Interface Replacements in a Minibinder Directed at a Bacteroidota Tautomerase

The target was a tautomerase enzyme from Bacteroidota.

Target sequence: MPLVTITSLKGRTKEEKSKIGDVIQKALVEVGVPPTDRFQRFFDMNEEDFIYDRSYPDMPEERTEKFIMIEILLSVGRSVKIKRKLLETLISGLGDLSIDPKDVFVVFKETAWENWAFTAGNILHI

Starting minibinder sequence: SKEEKYVRAMKKLFKKVIKMAKGANSEGVYKSFDNMYEMVDEFQTNVVQPIPNEKLRYRLYFALDKLRNALAKRKEKILKEAEEKEGNQ

Co-folded model of the target and the binder:
């Protein structure tokens, strides 16, 4: 059920984006998401349309033009501990792609089952 | 059978966690529900994810996810009721 949104400045190739998507999905699978439950979208932004602070809230190193914003919409009811594990796996895999943690911005969002409708017009029920 | 053992273990988890959720109140609600979520997550990691049979594994994963949703709904109700009491004072 996760819906992933990846936003960055223009410049990454289709292959680079595919590898980033693979890293994100692998991290989700390691916390129990089925491998075929994969829904990802990439937003390639012009500089004038993508504003991010280089140092907030007191970063030891400035963010660069490689900055990547990852929003992960999950179903509700996951612990802080498992979100921390997901983040650790994600940061490690992105590092293997030469994406430094300073450039990785992650937001976990949660929603209830009735807010998902991906079964041919049916809302997922409790 | 092996499937019956997994289902019995999951029902035991459900009973325990649902009892905890029914006894919860607004004091310490975030910590209390995070503890319940952690119990579900640990059961998923230690019991469900190692199951070799893919269909059984995902069936149990989705059953756990339904429990997660119910817990989160209970938490939301507790918070909503506490907010309404504060707003009415």
């Amino acid at each position: 059920m996760p819906l992933v949104t990846i936003t960055s400045l223009k410049g990454r190739t289709k292959e680079e984006k595919s590898k980033i998507g693979d890293v994100i999905q692998k991290a989700l699978v390691e916390v129990g998401v089925p491998p075929t439950d994969r829904f990802q979208r990439f937003f390639d932004m012009n500089e004038e349309d993508f504003i991010y602070d280089r140092s907030y809230p007191d970063m030891p190193e400035e963010r660069t033009e490689k900055f990547i914003m990852i929003e992960i919409l999950l179903s509700v009811g996951r612990s802080v501990k498992i979100k921390r594990k997901l983040l650790e796996t994600l940061i490690s895999g992105l590092g293997d792609l030469s994406i430094d943690p300073k450039d990785v911005f992650v937001v976990f969002k949660e929603t209830a089952w009735e807010n998902w409708a991906f079964t041919a017009g049916n809302i997922l029920h409790i | 059978s092996k499937e019956e053992k997994y289902v019995r273990a999951m029902k035991k988890l459900f009973k325990k966690v649902i009892k905890m959720a029914k006894g919860a109140n607004s004091e310490g609600v975030y910590k209390s529900f995070d503890n319940m979520y952690e119990m579900v997550d640990e059961f998923q990691t230690n019991v469900v994810q190692p199951i070799p049979n893919e269909k059984l594994r995902y069936r149990l994963y989705f059953a756990l996810d339904k429990l997660r949703n119910a817990l989160a709904k209970r938490k939301e109700k507790i918070l909503k009721e506490a907010e309404e009491k504060e707003g009415n004072q």

All structures were predicted, and all binding outcomes were computed from them rather than measured.

1. The K66L+R68Y variant's predicted grip on the target was far looser than that of the starting design, the initial template. Binder Lys66 had rested against target Trp113, and binder Arg68 against target Gly77 and Arg78. Removing the like charge beside Arg78 might have seemed helpful, but the variant could not be placed reliably, leaving the cause unresolved.

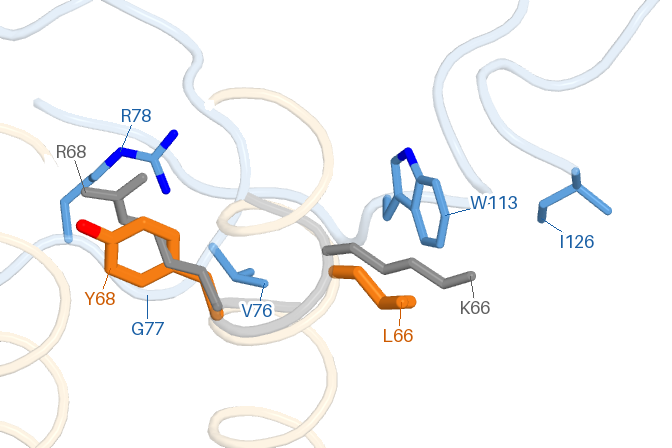
R68Y and K66L near target Gly77, Arg78 and Trp113, with old side chains gray, new ones orange and target residues blue. Here and below, any dashes link polar atoms that lie close in one sampled model; the text follows the consensus of the predictions, so the two can differ.

2. With Y37V+Y58E+Y61R+K66L, predicted binding suffered greatly. On the binder, Val37 no longer reached target Arg78, Glu58 abandoned target Pro34 and Pro35, Arg61 kept only target Pro34, and Leu66 left target Trp113. Aromatic rings suit proline and backbone surfaces, so the loss of the tyrosines plausibly contributed.

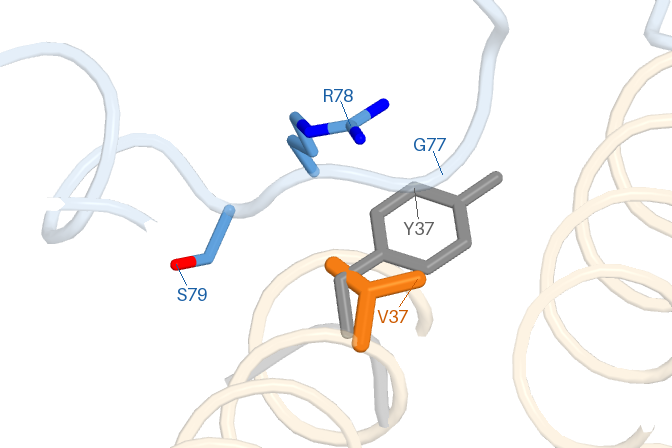
Y37V beside target Gly77, Arg78 and Ser79.

3. Against the target, D41I+D65Y was predicted to perform far worse than the template. Binder Asp41 had hydrogen-bonded to the backbone and side chain of target Ser79, while binder Asp65 had paired with target Arg78 and hydrogen-bonded to Trp113. No dependable complex emerged, perhaps because bulkier, uncharged residues could not satisfy these polar partners.

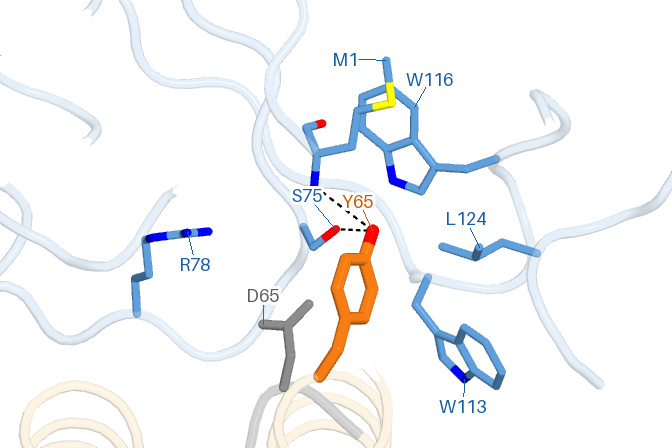
D65Y near target Met1, Arg78 and Trp113.

4. D65S+N69R left modelled binding essentially as it was. Binder Ser65 gave up the salt bridge to target Arg78, while binder Arg69 exchanged a hydrogen bond to the target Trp113 backbone for a salt bridge to Glu114 and contact with Ile126. Gains and losses may have cancelled, and the template was retained.

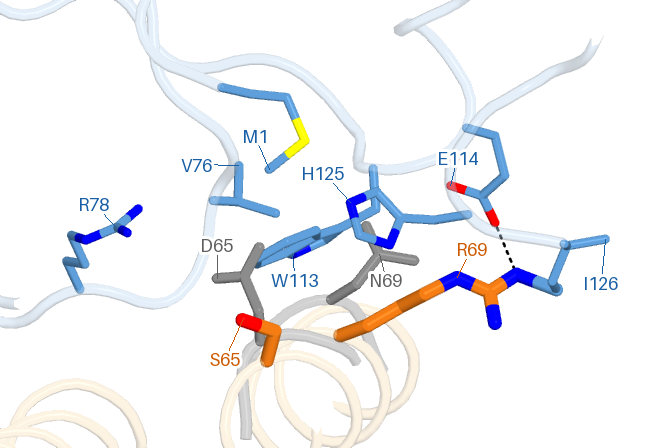
N69R and D65S near target Arg78, Trp113, Glu114 and Ile126.

5. For Y37M+E38H+K66R+A72G, predicted binding was much lower. The replacements removed the binder's ring over target Gly77 to Ser79, a carboxylate paired with target Lys81 and a methyl group against target Val76. Glycine also tends to destabilize helices, but without a trustworthy model of the complex no single cause could be assigned.

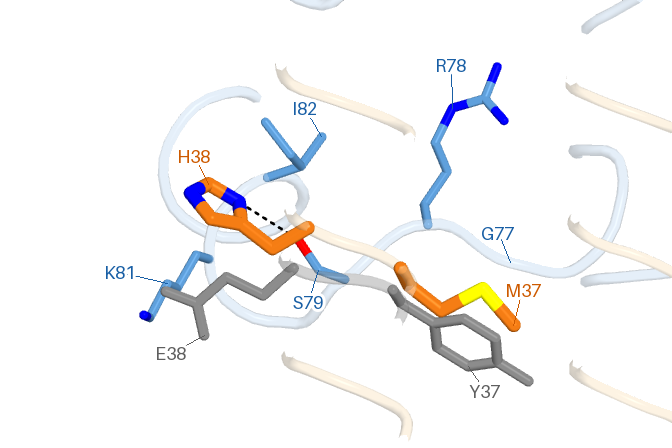
Y37M and E38H along target Gly77, Arg78, Ser79 and Lys81.

6. The T45V+Q49S+D65E+K66R variant's predicted grip was tighter, and it became the template. Binder Val45 made a new nonpolar contact with target Val31, and the longer binder Glu65 reached target Met1 while keeping the Arg78 salt bridge. Binder Arg66 stayed against target Trp113, whereas Ser49 lost the hydrogen bond to the target Glu30 backbone. Binder Gln44 moved its backbone partner from target Val31 to Gly32. Added nonpolar contact may explain the gain, although no replacement was isolated.

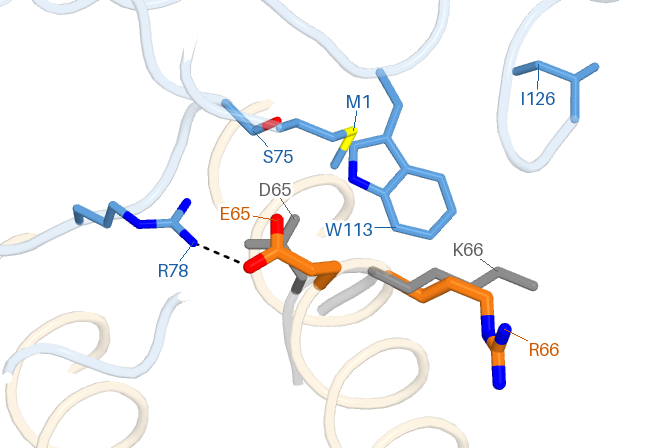
D65E and K66R near target Met1, Arg78 and Trp113.

7. With Y37F+L71V, predicted binding was largely unaffected, and the template stood. Binder Phe37 covered target Gly77, Arg78 and Ser79 as tyrosine had, suggesting that the hydroxyl was dispensable. Binder position 71, on the third helix, made no persistent target contact with either side chain.

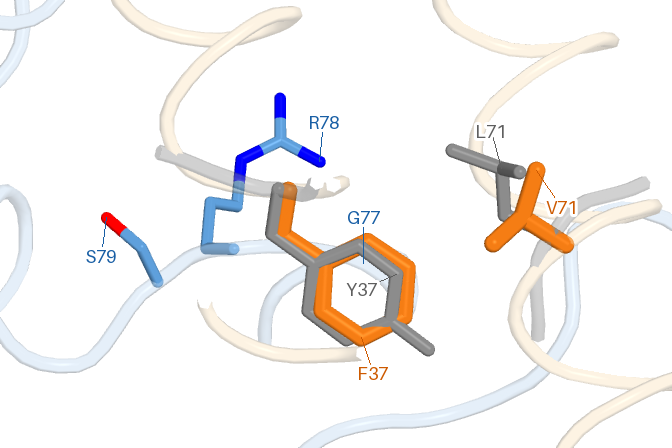
Y37F and L71V, with target Gly77, Arg78 and Ser79.

8. Y37T+D41W was predicted to perform far worse than the template, and its position on the target was uncertain. Threonine offered less surface than binder Tyr37 had laid along target Gly77 to Ser79. Tryptophan could not accept hydrogen bonds from target Ser79 as binder Asp41 had, and may also have crowded the site.

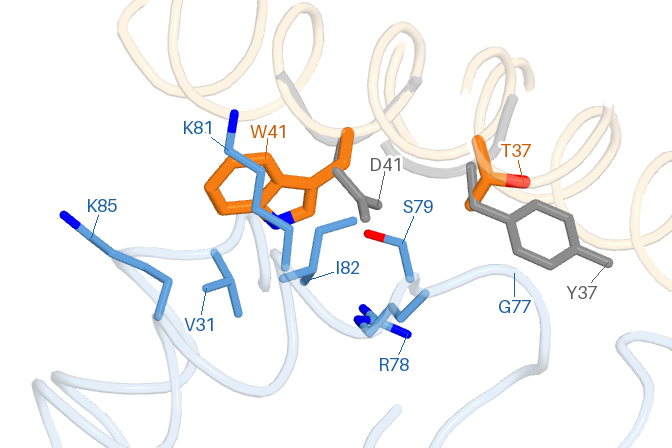
D41W and Y37T near target Gly77, Arg78, Ser79 and Ile82.

9. K5A+E38A+Q44P+E83A sharply reduced modelled binding and gave no credible binding mode. Binder Lys5 and Glu83 had lacked lasting target contacts, but Glu38 had paired with target Lys81 and Gln44 had hydrogen-bonded to target Gly32. Proline, which has no backbone amide hydrogen, may additionally have distorted the binder's second helix.

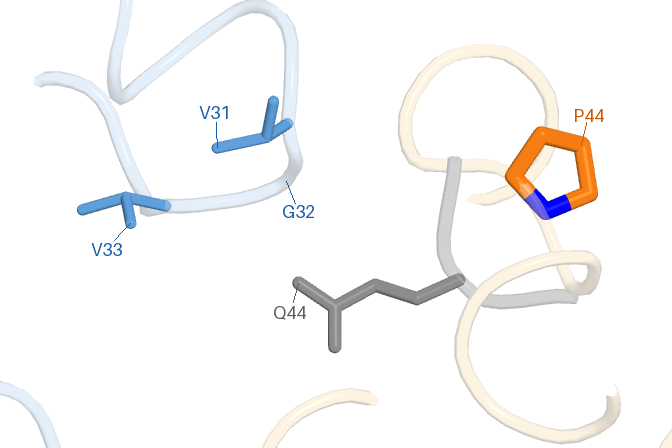
Q44P near target Val31, Gly32 and Val33, with the variant superimposed on the template's pose.

10. For D34L+F62L+E65K+N69S, predicted binding was much lower, and the arrangement of the chains remained unresolved. Binder Asp34 and Asn69 had hydrogen-bonded to the target backbone at Val80 and Trp113, respectively, while Phe62 had only grazed Trp113. Lysine at binder position 65 would have put a positive charge beside target Arg78, a plausible source of repulsion.

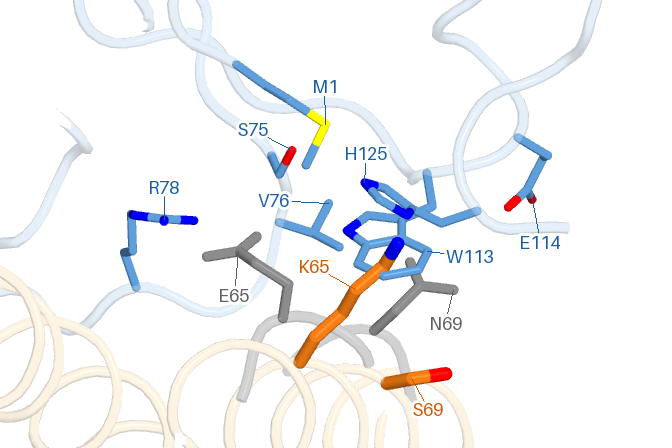
N69S and E65K near target Arg78, Trp113 and Glu114, with the variant superimposed on the template's pose.

11. The Y37F+E38Q variant's predicted grip was neither appreciably tighter nor looser, so the template was kept. Binder Phe37 again preserved the tyrosine's contacts. Binder Gln38 lost the salt bridge to target Lys81 but still lay against it, and the charge may have been expendable because binder Glu42 also paired with that lysine.

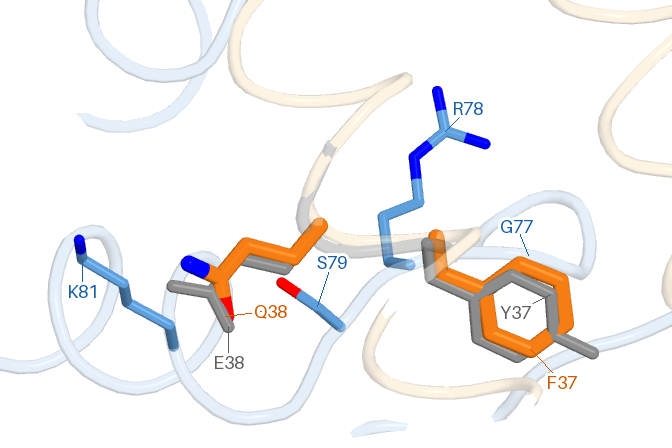
Y37F and E38Q beside target Gly77, Arg78, Ser79 and Lys81.

12. With E38Q+E65M, predicted binding was again about the same, and neither replacement was adopted. Binder Gln38 behaved as before, while binder Met65 lost the salt bridge to target Arg78 and settled against Met1 and Trp113. Nonpolar contact could apparently substitute for the ion pair.

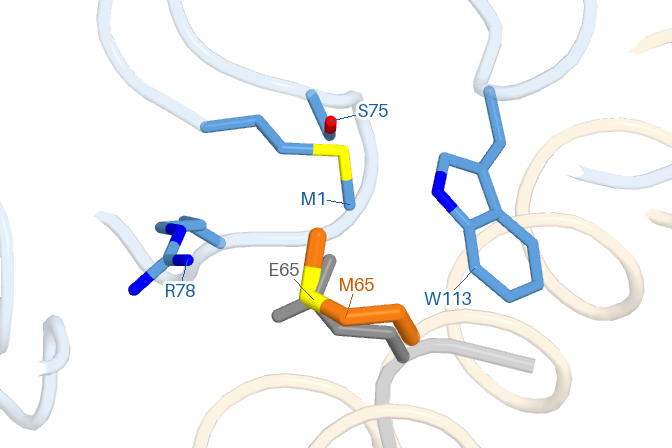
E65M among target Met1, Arg78 and Trp113.

13. Q44N+Y61K was predicted to perform better than the template and replaced it. The shorter binder Asn44 relinquished the hydrogen bond to the target Gly32 backbone, and binder Lys61 took it over while retaining contact with target Pro34. Binder Phe62 also closed on target Trp113. A flexible lysine can lay its methylenes against proline while reaching a carbonyl, and the shorter neighbour may have made room for it.

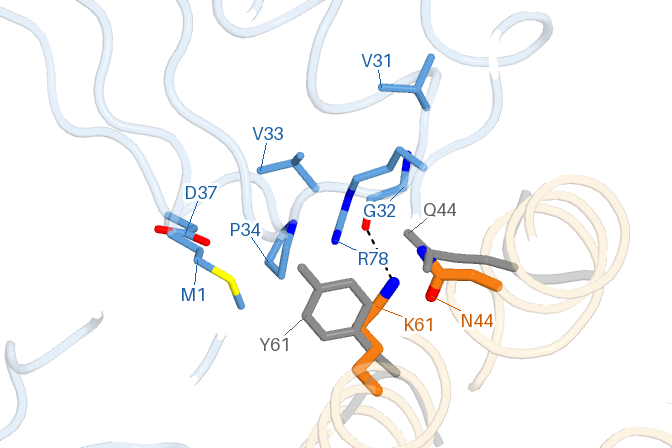
Y61K and Q44N near target Val31, Gly32 and Pro34.

14. R66K+N69S reduced modelled binding. Binder Lys66 left target Trp113 and only brushed His125. Binder Ser69 lost the asparagine's hydrogen bonds to target Glu114 and the Trp113 backbone, probably because it was too short. Both replacements thus thinned the contacts around the same tryptophan.

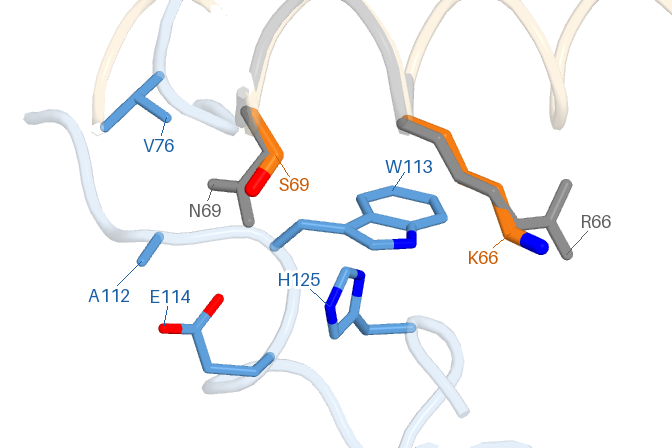
N69S and R66K near target Trp113, Glu114 and His125.

15. For Y37L+D41H+F62V+R66S, predicted binding was far lower, with no reliable placement. The binder lost its ring and carboxylate at the target loop around Ser79, while Phe62 and Arg66, both formerly against target Trp113, became smaller. Disturbing both patches together may have been more than the interface could tolerate.

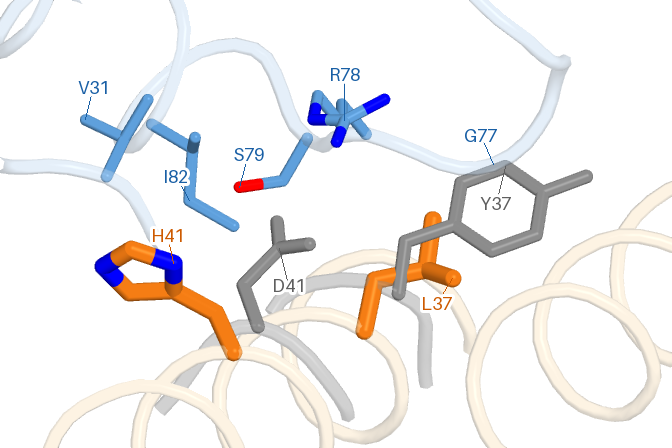
Y37L and D41H near target Gly77, Arg78, Ser79 and Ile82.

16. The N44W+F62R+E65D+K73M variant's predicted grip was far looser. Binder Trp44 lay against target Gly32, possibly displacing binder Lys61, whose hydrogen bond disappeared along with the contact between binder Val45 and target Val31. Binder Arg62 left target Trp113, Asp65 no longer reached target Met1 or Arg78, and Met73 lost the salt bridge to target Glu114.

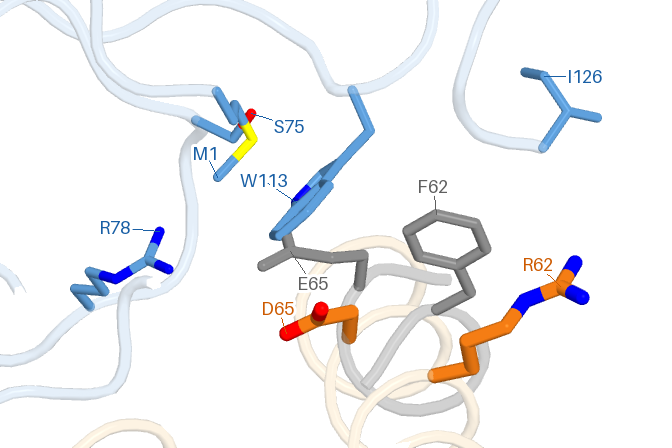
E65D and F62R near target Met1, Arg78 and Trp113.

17. With K61R+N69S, predicted binding suffered. Binder Arg61 kept its charge and its contact with target Pro34 but lost the Gly32 hydrogen bond, and binder Tyr58 slipped off Pro34. Binder Ser69 still touched target Trp113 but again lacked the asparagine's hydrogen bonds. Side-chain geometry appeared to matter even within a chemical class.

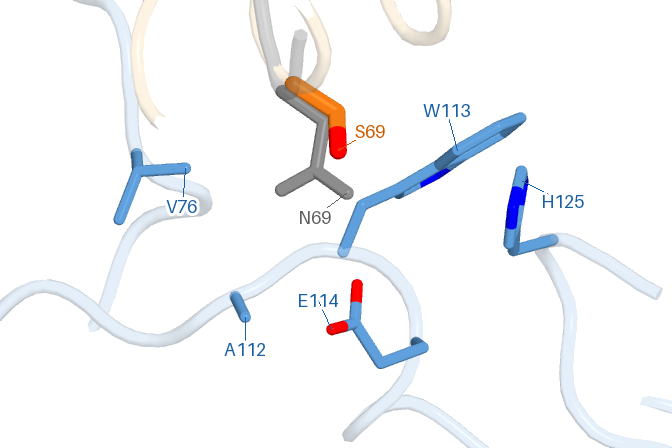
N69S near target Val76, Trp113 and Glu114.

18. N44Q+S49T+Y58T+N88L was predicted to perform worse than the template. Binder Gln44 reclaimed the target Gly32 backbone while binder Lys61 lost it, suggesting competition for one partner. Binder Thr58 gave up the tyrosine's contact with target Pro34, which may also have contributed. Binder Thr49 only skimmed Gly32, like the serine before it, and position 88 stayed out of the interface.

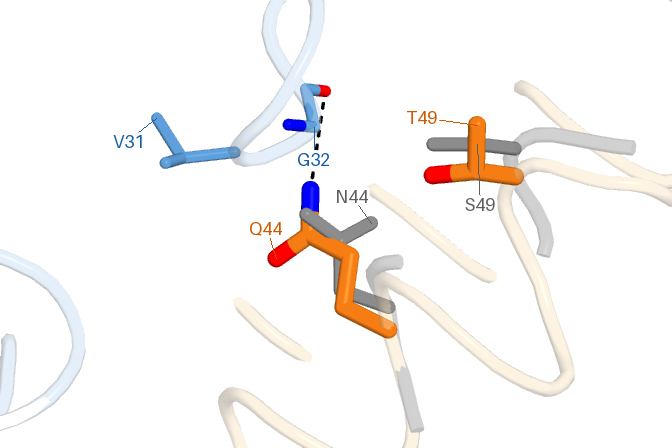
N44Q and S49T beside target Val31 and Gly32.

The best design overall was variant 13, which carried Q44N+T45V+Q49S+Y61K+D65E+K66R. Its interface was modelled with confidence, and its predicted binding far exceeded that of the starting design.

Final sequence: SKEEKYVRAMKKLFKKVIKMAKGANSEGVYKSFDNMYEMVDEFNVNVVSPIPNEKLRYRLKFALERLRNALAKRKEKILKEAEEKEGNQ

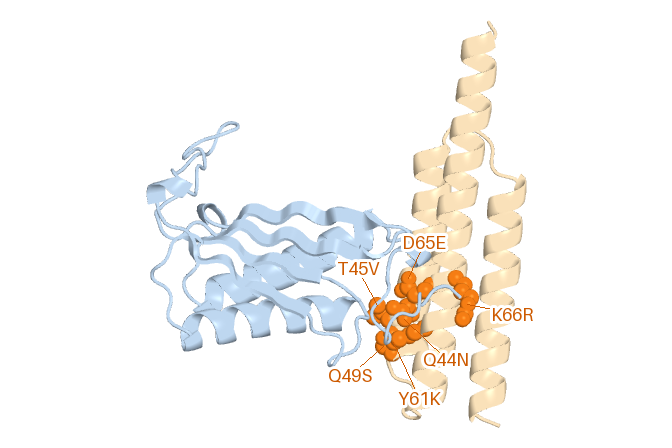
The whole final complex, with the target pale blue, the binder pale orange and side chains differing from the start as orange spheres.

The predictions favored a binder whose second and third helices engaged three target patches. Along target Gly77 to Ile82, they favored tyrosine or phenylalanine at binder position 37 and aspartate at 41 for hydrogen bonding to Ser79. Binder Asp34 and Glu42 served target Val80 and Lys81, position 38 accepted glutamate or glutamine, and Arg68 hydrogen-bonded to target Gly77 despite the nearby positive charge.

At target Val31 to Pro34, the preferred binder combination was nonpolar Val45, aromatic Tyr58 and Lys61 reaching the Gly32 backbone, with a short Asn44 alongside. Around target Trp113 and Glu114, it was Phe62 and Arg66 against the indole, Asn69 for hydrogen bonding and Lys73 for a salt bridge. Binder position 65 suited a long side chain, either glutamate or methionine, that reached target Met1.

The predictions disfavored nonaromatic residues at binder positions 37, 58 and 62, bulky substitutes for Asp41, proline or tryptophan at 44, arginine at 61, lysine or tyrosine at 65, and serine at 69. Because every variant combined replacements, these preferences remained inferences about groups of changes.